Biochemist: What stands out at this site on the Tissierellales dUTPase is a helix lysine that meets three acidic side chains of the starting nanobody.

The target sequence is: MNLEKLYKMQSELDNYIIKNRNITISEAELLDKTILALLVEVGELANATRCFKHWSTKGPESKERLLEELADIWHFYLSIGNQTGKRFETITIISMEKVVEVIQKNESCFNLNRNELIVKTLLEIYGNITENKYESTGKAIRVIGWLLDFTDEEVEQAYVKKHEENYRRQAEGY

The nanobody starts as: QVQLVESGGGLVQVGGSLRLSCVVSGSDFEKNDVGWYRQAPGKRREMVADITRLLFLAYAGSVKGRFTISRDNAKKTSYLQMNNVKPEDTGVYYCRLEGEDNYWGQGTQVTVSS

Predicted structure:
Amino acid sequence: MNLEKLYKMQSELDNYIIKNRNITISEAELLDKTILALLVEVGELANATRCFKHWSTKGPESKERLLEELADIWHFYLSIGNQTGKRFETITIISMEKVVEVIQKNESCFNLNRNELIVKTLLEIYGNITENKYESTGKAIRVIGWLLDFTDEEVEQAYVKKHEENYRRQAEGY
Amino acid sequence: QVQLVESGGGLVQVGGSLRLSCVVSGSDFEKNDVGWYRQAPGKRREMVADITRLLFLAYAGSVKGRFTISRDNAKKTSYLQMNNVKPEDTGVYYCRLEGEDNYWGQGTQVTVSS
Repeated sequence: MNLEKLYKMQSELDNYIIKNRNITISEAELLDKTILALLVEVGELANATRCFKHWSTKGPESKERLLEELADIWHFYLSIGNQTGKRFETITIISMEKVVEVIQKNESCFNLNRNELIVKTLLEIYGNITENKYESTGKAIRVIGWLLDFTDEEVEQAYVKKHEENYRRQAEGY
Repeated sequence: QVQLVESGGGLVQVGGSLRLSCVVSGSDFEKNDVGWYRQAPGKRREMVADITRLLFLAYAGSVKGRFTISRDNAKKTSYLQMNNVKPEDTGVYYCRLEGEDNYWGQGTQVTVSS
């Protein structure tokens, strides 16, 4: 994932929206609203995974729906970085199985199945957002994409597609 | 007060191995991601390896397959195992603890000689 490109794209869209809609709220209020929107989109992804519905036999929603929600998460995450001057840099994630070769005292993470890891990672995203841990938030968002079987390339393309749609909506007078 | 102390640096021959340690005090180490960075003279500090609290790993392309990051939460310690070292691995190695604020150690020198 080329995060430098995505941060630039997000900045251009955000600035265009502010200018095009004559948005006059304070920077602090805009940041609060953007953080809240990120929290909402994390919840939408959780709903689409159905990971917390132990009473149900239904699986996750479509791959397209999951990818759209993940793209919305990245949209607001990148916006927060641009508003605060914080950055997440791309790192290569090696599979959870490589971690097994390292002896760790926190065995609860070691024995979790995929669905349990999805639940814990979503909780981590919420915790990191509320604790203002920007880089750790980005790491967890990237990990959730990996746990849902998305490549970095698929996530980037979903972001680009959604970004182009958002630009078109603004240019068409929405 | 959060303190990070790196150790294990020194002189190593090309193709050799070193193990770096970072002991953390004054924090909830287990609640934060831990990383290793390095800086060669005249260059920017660069990420080498990272390990999240949920034990997901990341490596710079230049060290992947040669270096291994680990953490021991009970000892509040992170390790960087450096194998098959190269001259370009020379630099000061820093431990980083990521929280609301970033915390850095003082660094440990690694020098790779031919």

Structural biologist: All the structures and effects on binding here are computed, not measured. Numbering runs sequentially along each chain. That lysine is the target's Lys139, paired with the nanobody's Asp33, Asp50 and Glu98.

Biochemist: What happens with leucine 54 to tyrosine and arginine 96 to valine in the nanobody?

Structural biologist: Leu54, in CDR2, rests against target Lys120 and Glu124, while Arg96, in CDR3, forms a salt bridge with target Glu135. The variant is predicted to bind much more weakly, so the starting design remains our reference. No reliable pose emerges, and either change could be responsible.

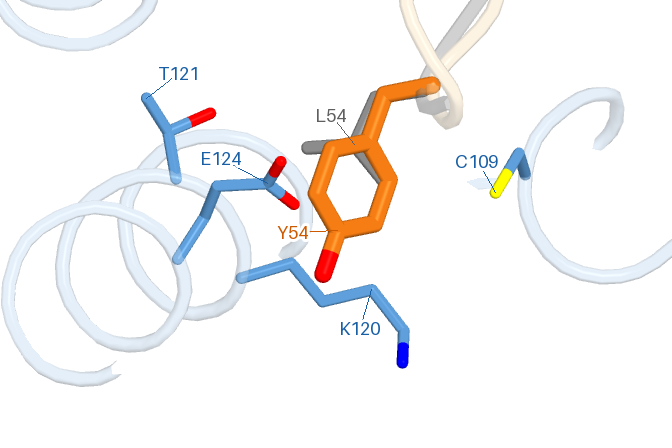
Leucine 54 to tyrosine, overlaid on the starting pose near Lys120 and Glu124, with the old side chain gray, the new one orange and target residues blue. In every panel, a dashed line is a polar contact in that particular model; some don't hold up in repeat predictions, and the text doesn't count them.

Biochemist: And phenylalanine 56 to valine with tyrosine 59 to methionine?

Structural biologist: These CDR2 rings touch target Val143 and Ile94, respectively, and Tyr59's backbone hydrogen-bonds to target Thr92. Replacing both is expected to reduce affinity. The pose is uncertain, though lost aromatic packing is a plausible cause.

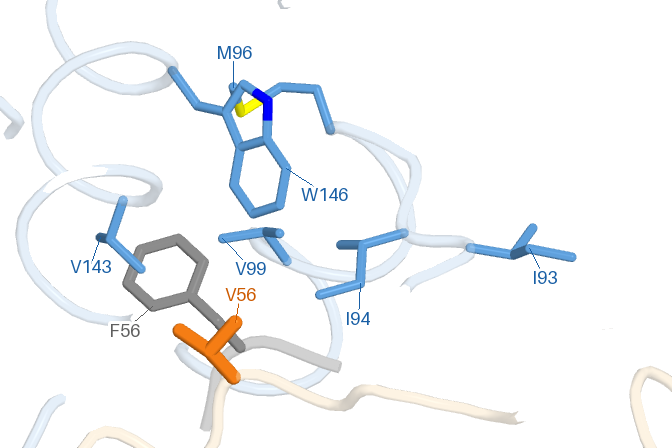
Phenylalanine 56 to valine, near target Ile94, Val143 and Trp146.

Biochemist: How about leucine 54 to lysine with glycine 99 to valine?

Structural biologist: Leu54 has its contacts with target Lys120 and Glu124, and Gly99 in CDR3 just grazes target Lys133. Far weaker binding is predicted, with no dependable structure to explain it.

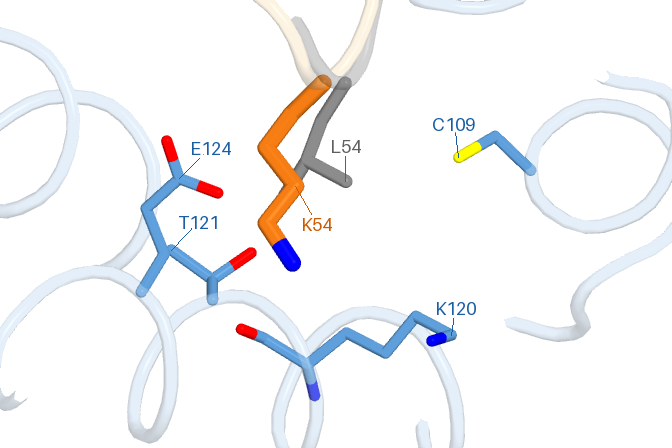
Leucine 54 to lysine, overlaid on the starting pose near target Lys120 and Glu124.

Biochemist: Take aspartate 33 to tryptophan with leucine 54 to glutamate.

Structural biologist: Asp33, in CDR1, pairs with target Lys139 and hydrogen-bonds to Ser136, while Leu54 lies against target Glu124. This combination is expected to reduce affinity sharply. The placement is again unclear, but it may suffer from a lost salt bridge, an acid beside Glu124, or both.

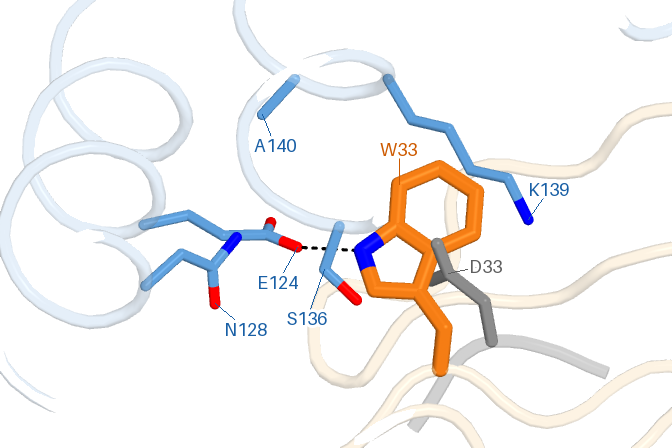
Aspartate 33 to tryptophan, near target Ser136 and Lys139.

Biochemist: What of arginine 53 to glutamine with glycine 99 to alanine?

Structural biologist: Arg53, in CDR2, makes a salt bridge with target Glu124, and Gly99 skims target Lys133. The variant is predicted to bind more tightly and becomes the reference. The pose shifts: Gln53 still touches Glu124 and hydrogen-bonds to target Asn128, Leu54 reaches target Thr121, and Asn32 loses its bond to Lys133. Ala99 makes little contact. The new fit may outweigh the lost bridge, but neither change can be credited alone.

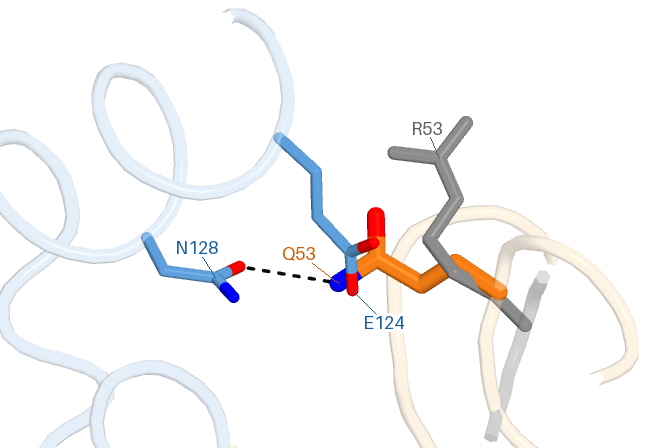
Arginine 53 to glutamine, with target Glu124 and Asn128.

Biochemist: Suppose leucine 54 to tyrosine is the only change.

Structural biologist: The leucine now nestles among target Lys120, Thr121 and Glu124. Swapping it is expected to reduce affinity greatly. Tyrosine keeps only the Glu124 contact, suggesting that a broad, rigid ring fits poorly here.

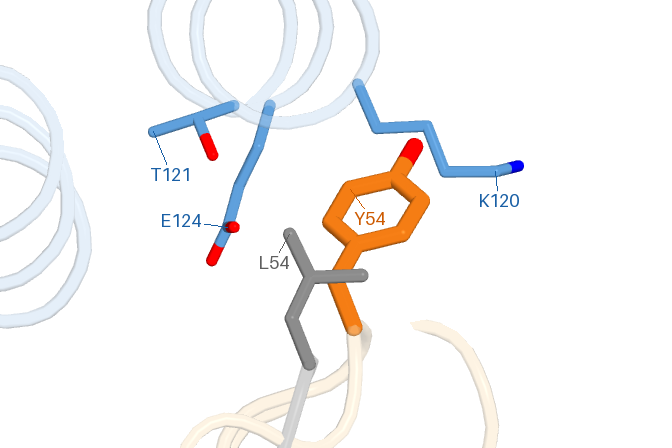
Leucine 54 to tyrosine, with target Lys120, Thr121 and Glu124.

Biochemist: In CDR1, what about lysine 31 to arginine and aspartate 33 to alanine?

Structural biologist: Lys31's backbone bonds to target Lys133, and Asp33 holds target Ser136 and Lys139. The prediction is much weaker binding. Arg31 adds a salt bridge to target Glu131, but Ala33 scarcely reaches Ser136 and loses Lys139. Removing that acid probably costs more than the new bridge returns.

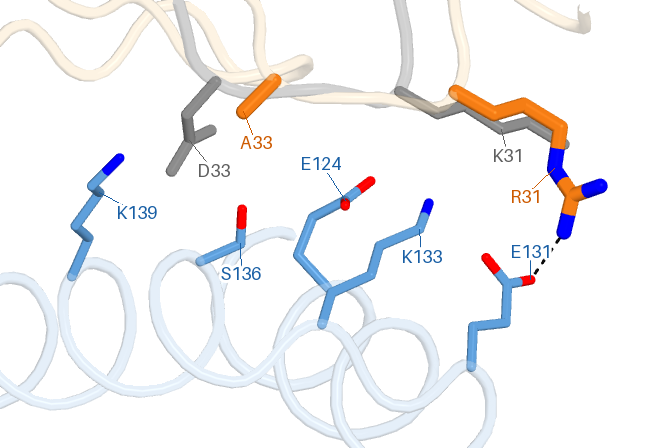
Aspartate 33 to alanine and lysine 31 to arginine, with target Glu131, Lys133, Ser136 and Lys139.

Biochemist: And alanine 58 to phenylalanine?

Structural biologist: This CDR2 alanine only brushes target Thr92 and Ile93. The change is expected to enhance affinity, and it enters the reference. In a shifted pose, the ring meets target Phe88, Thr90, Lys139, Arg142, Val143 and Trp146. It probably fills a hollow lined by aromatic rings and the greasy stems of basic side chains. Leu54 also gains target Leu117 and a backbone bond to Asn106, while Gln53 lets go of target Asn128.

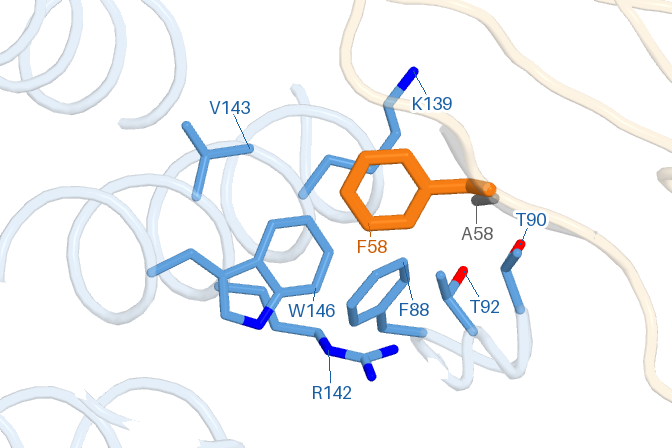
Alanine 58 to phenylalanine, with the old binder overlaid on the new pose near target Phe88, Arg142, Val143 and Trp146.

Biochemist: What does arginine 96 to tryptophan do?

Structural biologist: Arg96 still bridges to target Glu135. With tryptophan, the nanobody is predicted to bind more weakly. The ring touches Glu135 but cannot balance its charge, and the pose moves, pulling Leu54 off target Asn106 and Leu117, and Leu55 off target Lys105. The charge pair may help position the whole binder.

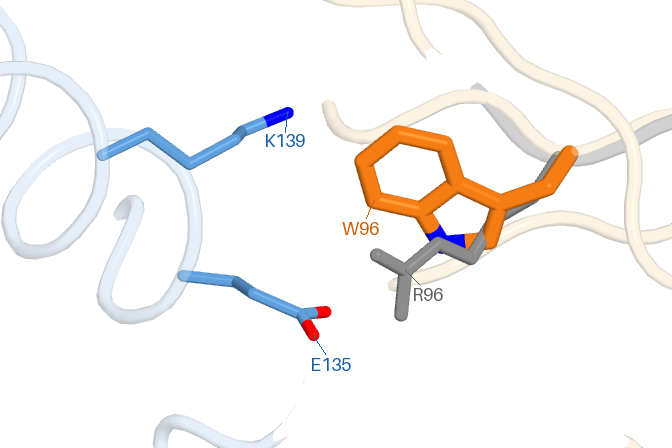
Arginine 96 to tryptophan, with the old binder overlaid on the new pose near target Glu135 and Lys139.

Biochemist: Consider leucine 57 to proline with glutamate 100 to arginine.

Structural biologist: Leu57's backbone, in CDR2, bonds to target Thr92, and Glu100, in CDR3, sits near the like-charged target Glu131. Tighter binding is predicted, so both changes carry forward. Neither new residue touches much, but Asn32 regains target Lys133 and Glu98 bonds to the backbone of target Glu135. Relieved repulsion or a stiffer CDR2 could explain the gain.

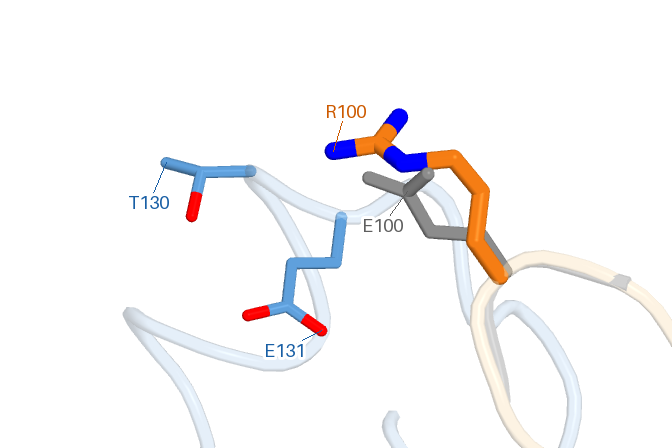
Glutamate 100 to arginine, with the old binder overlaid on the new pose near target Thr130 and Glu131.

Biochemist: How do leucine 55 to threonine and arginine 100 to histidine fare?

Structural biologist: Leu55, in CDR2, leans on target Lys105 and Phe110, while Arg100 hardly reaches target Glu131 and Lys133. Predicted affinity is about the same, and the reference stands. Thr55 trades packing for a hydrogen bond to target Asn106, perhaps an even exchange, and His100 stays peripheral.

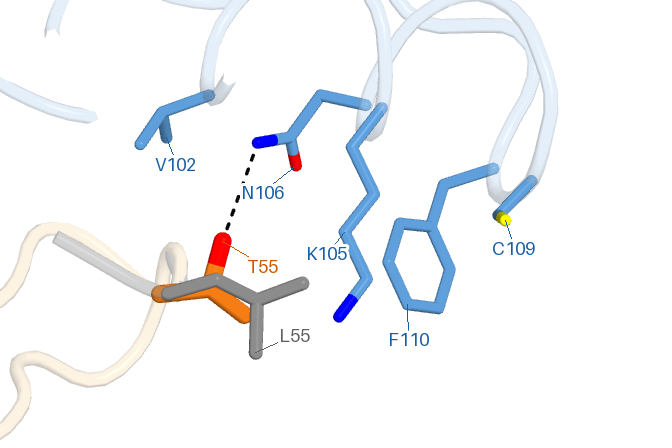
Leucine 55 to threonine, with target Lys105, Asn106 and Phe110.

Biochemist: And asparagine 32 to glutamate?

Structural biologist: Asn32, in CDR1, hydrogen-bonds to target Lys133. The change is expected to leave affinity essentially unaltered, so it is not kept. Glu32 forms a salt bridge with that lysine, but the cost of shedding water may cancel the added attraction.

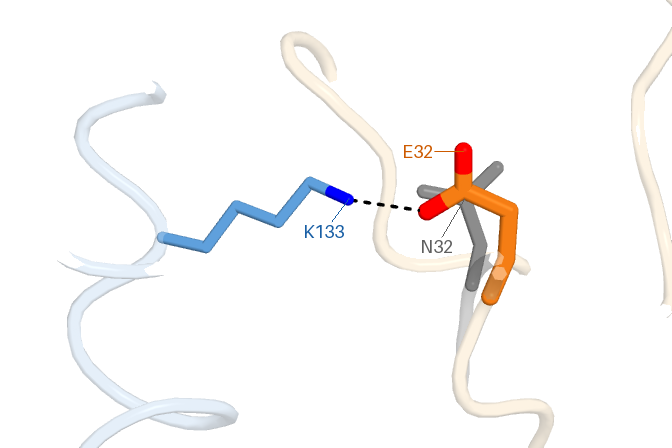
Asparagine 32 to glutamate, with target Lys133.

Biochemist: What about phenylalanine 58 to valine with arginine 100 to lysine?

Structural biologist: Phe58 lies against target Thr90, Thr92, Lys139, Arg142, Val143 and Trp146, whereas Arg100 is at the fringe. This variant is predicted to bind far more weakly. Val58 packs only against target Ile91 and Lys100 remains marginal, so the missing ring is the likelier cause.

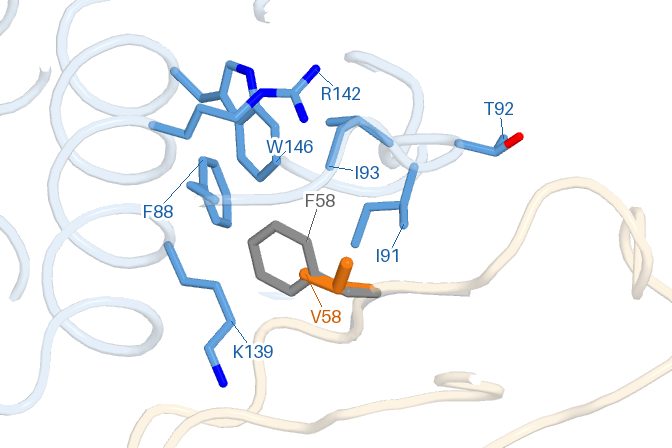
Phenylalanine 58 to valine, near target Ile91, Arg142 and Trp146.

Biochemist: And aspartate 50 to valine with phenylalanine 58 to threonine?

Structural biologist: Asp50, in CDR2, pairs with target Lys139, which also borders Phe58's hollow. Together the changes are expected to reduce affinity steeply. Thr58 makes only glancing contacts, Val50 touches Lys139 without a charge, and Asp33 loses its bridge too. Both the packing and the charge network may contribute.

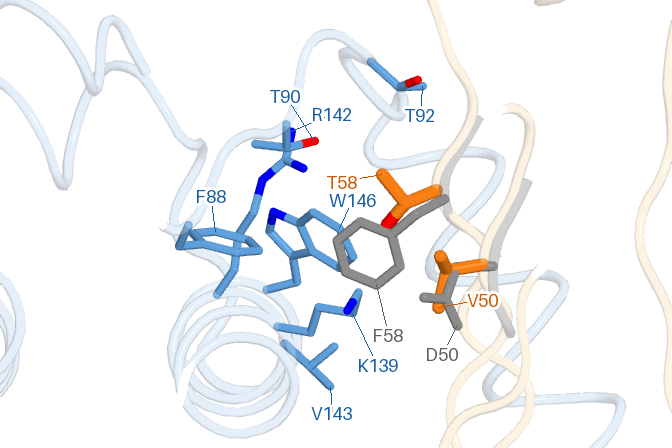
Phenylalanine 58 to threonine and aspartate 50 to valine, with target Lys139, Arg142 and Trp146.

Biochemist: How about aspartate 50 to asparagine with leucine 54 to methionine?

Structural biologist: Asp50 bridges to target Lys139, and Leu54 touches target Leu117 and Lys120, its backbone bonded to Asn106. Binding is predicted to be about as tight as before, leaving the reference in place. Asn50 hydrogen-bonds to Lys139, and Met54 keeps Asn106 and Leu117 while reaching target Phe110. Each seems to preserve enough of the original chemistry.

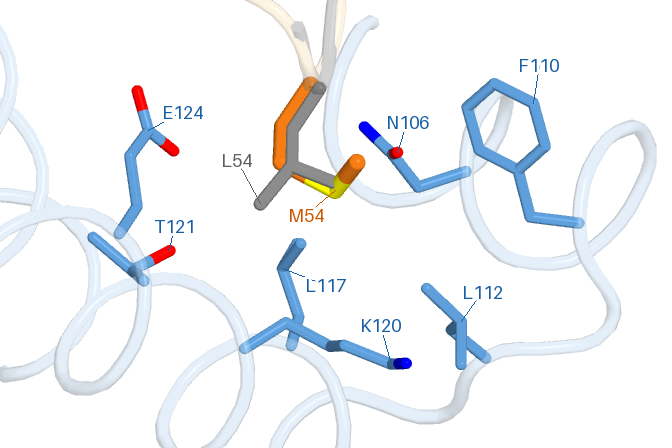
Aspartate 50 to asparagine accompanies leucine 54 to methionine, the change drawn here with target Asn106, Phe110 and Leu117.

Biochemist: Which design comes out best overall?

Structural biologist: The one carrying Gln53, Pro57, Phe58, Ala99 and Arg100. It is predicted to bind far more tightly than the start, with a confidently modelled interface.

Its sequence is: QVQLVESGGGLVQVGGSLRLSCVVSGSDFEKNDVGWYRQAPGKRREMVADITQLLFPFYAGSVKGRFTISRDNAKKTSYLQMNNVKPEDTGVYYCRLEARDNYWGQGTQVTVSS

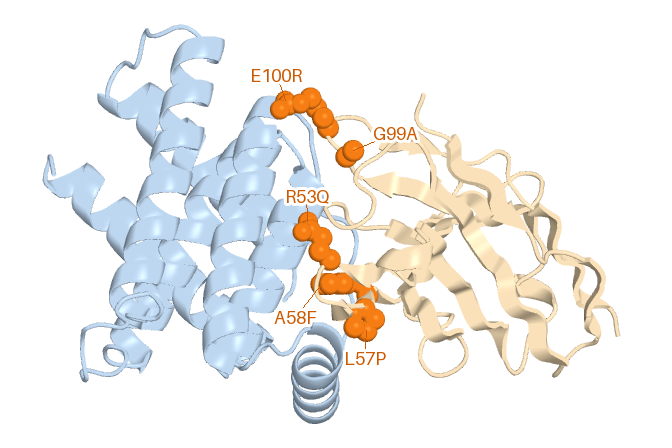
The final complex, with the target pale blue, the nanobody pale orange and side chains that differ from the start as orange spheres.

Biochemist: So what does this target want from a binder?

Structural biologist: The predictions favor a hydrophobic CDR2 beside a polar network. Position 58 suits an aromatic ring against target Arg142, Val143 and Trp146, with the binder's Phe56 alongside. Position 54 suits leucine, or apparently methionine, near target Leu117. Around target Lys139, they favor keeping Asp33 and Glu98, with aspartate or possibly asparagine at 50, and Arg96 should stay opposite target Glu135.

Positions 32, 55 and 100 look more forgiving, though an acid at 100 may be repelled by target Glu131. The predictions argue against tyrosine at 54 and tryptophan at 96 and, from paired changes only, against small residues at 58, charges at 54 and loss of the acid at 33.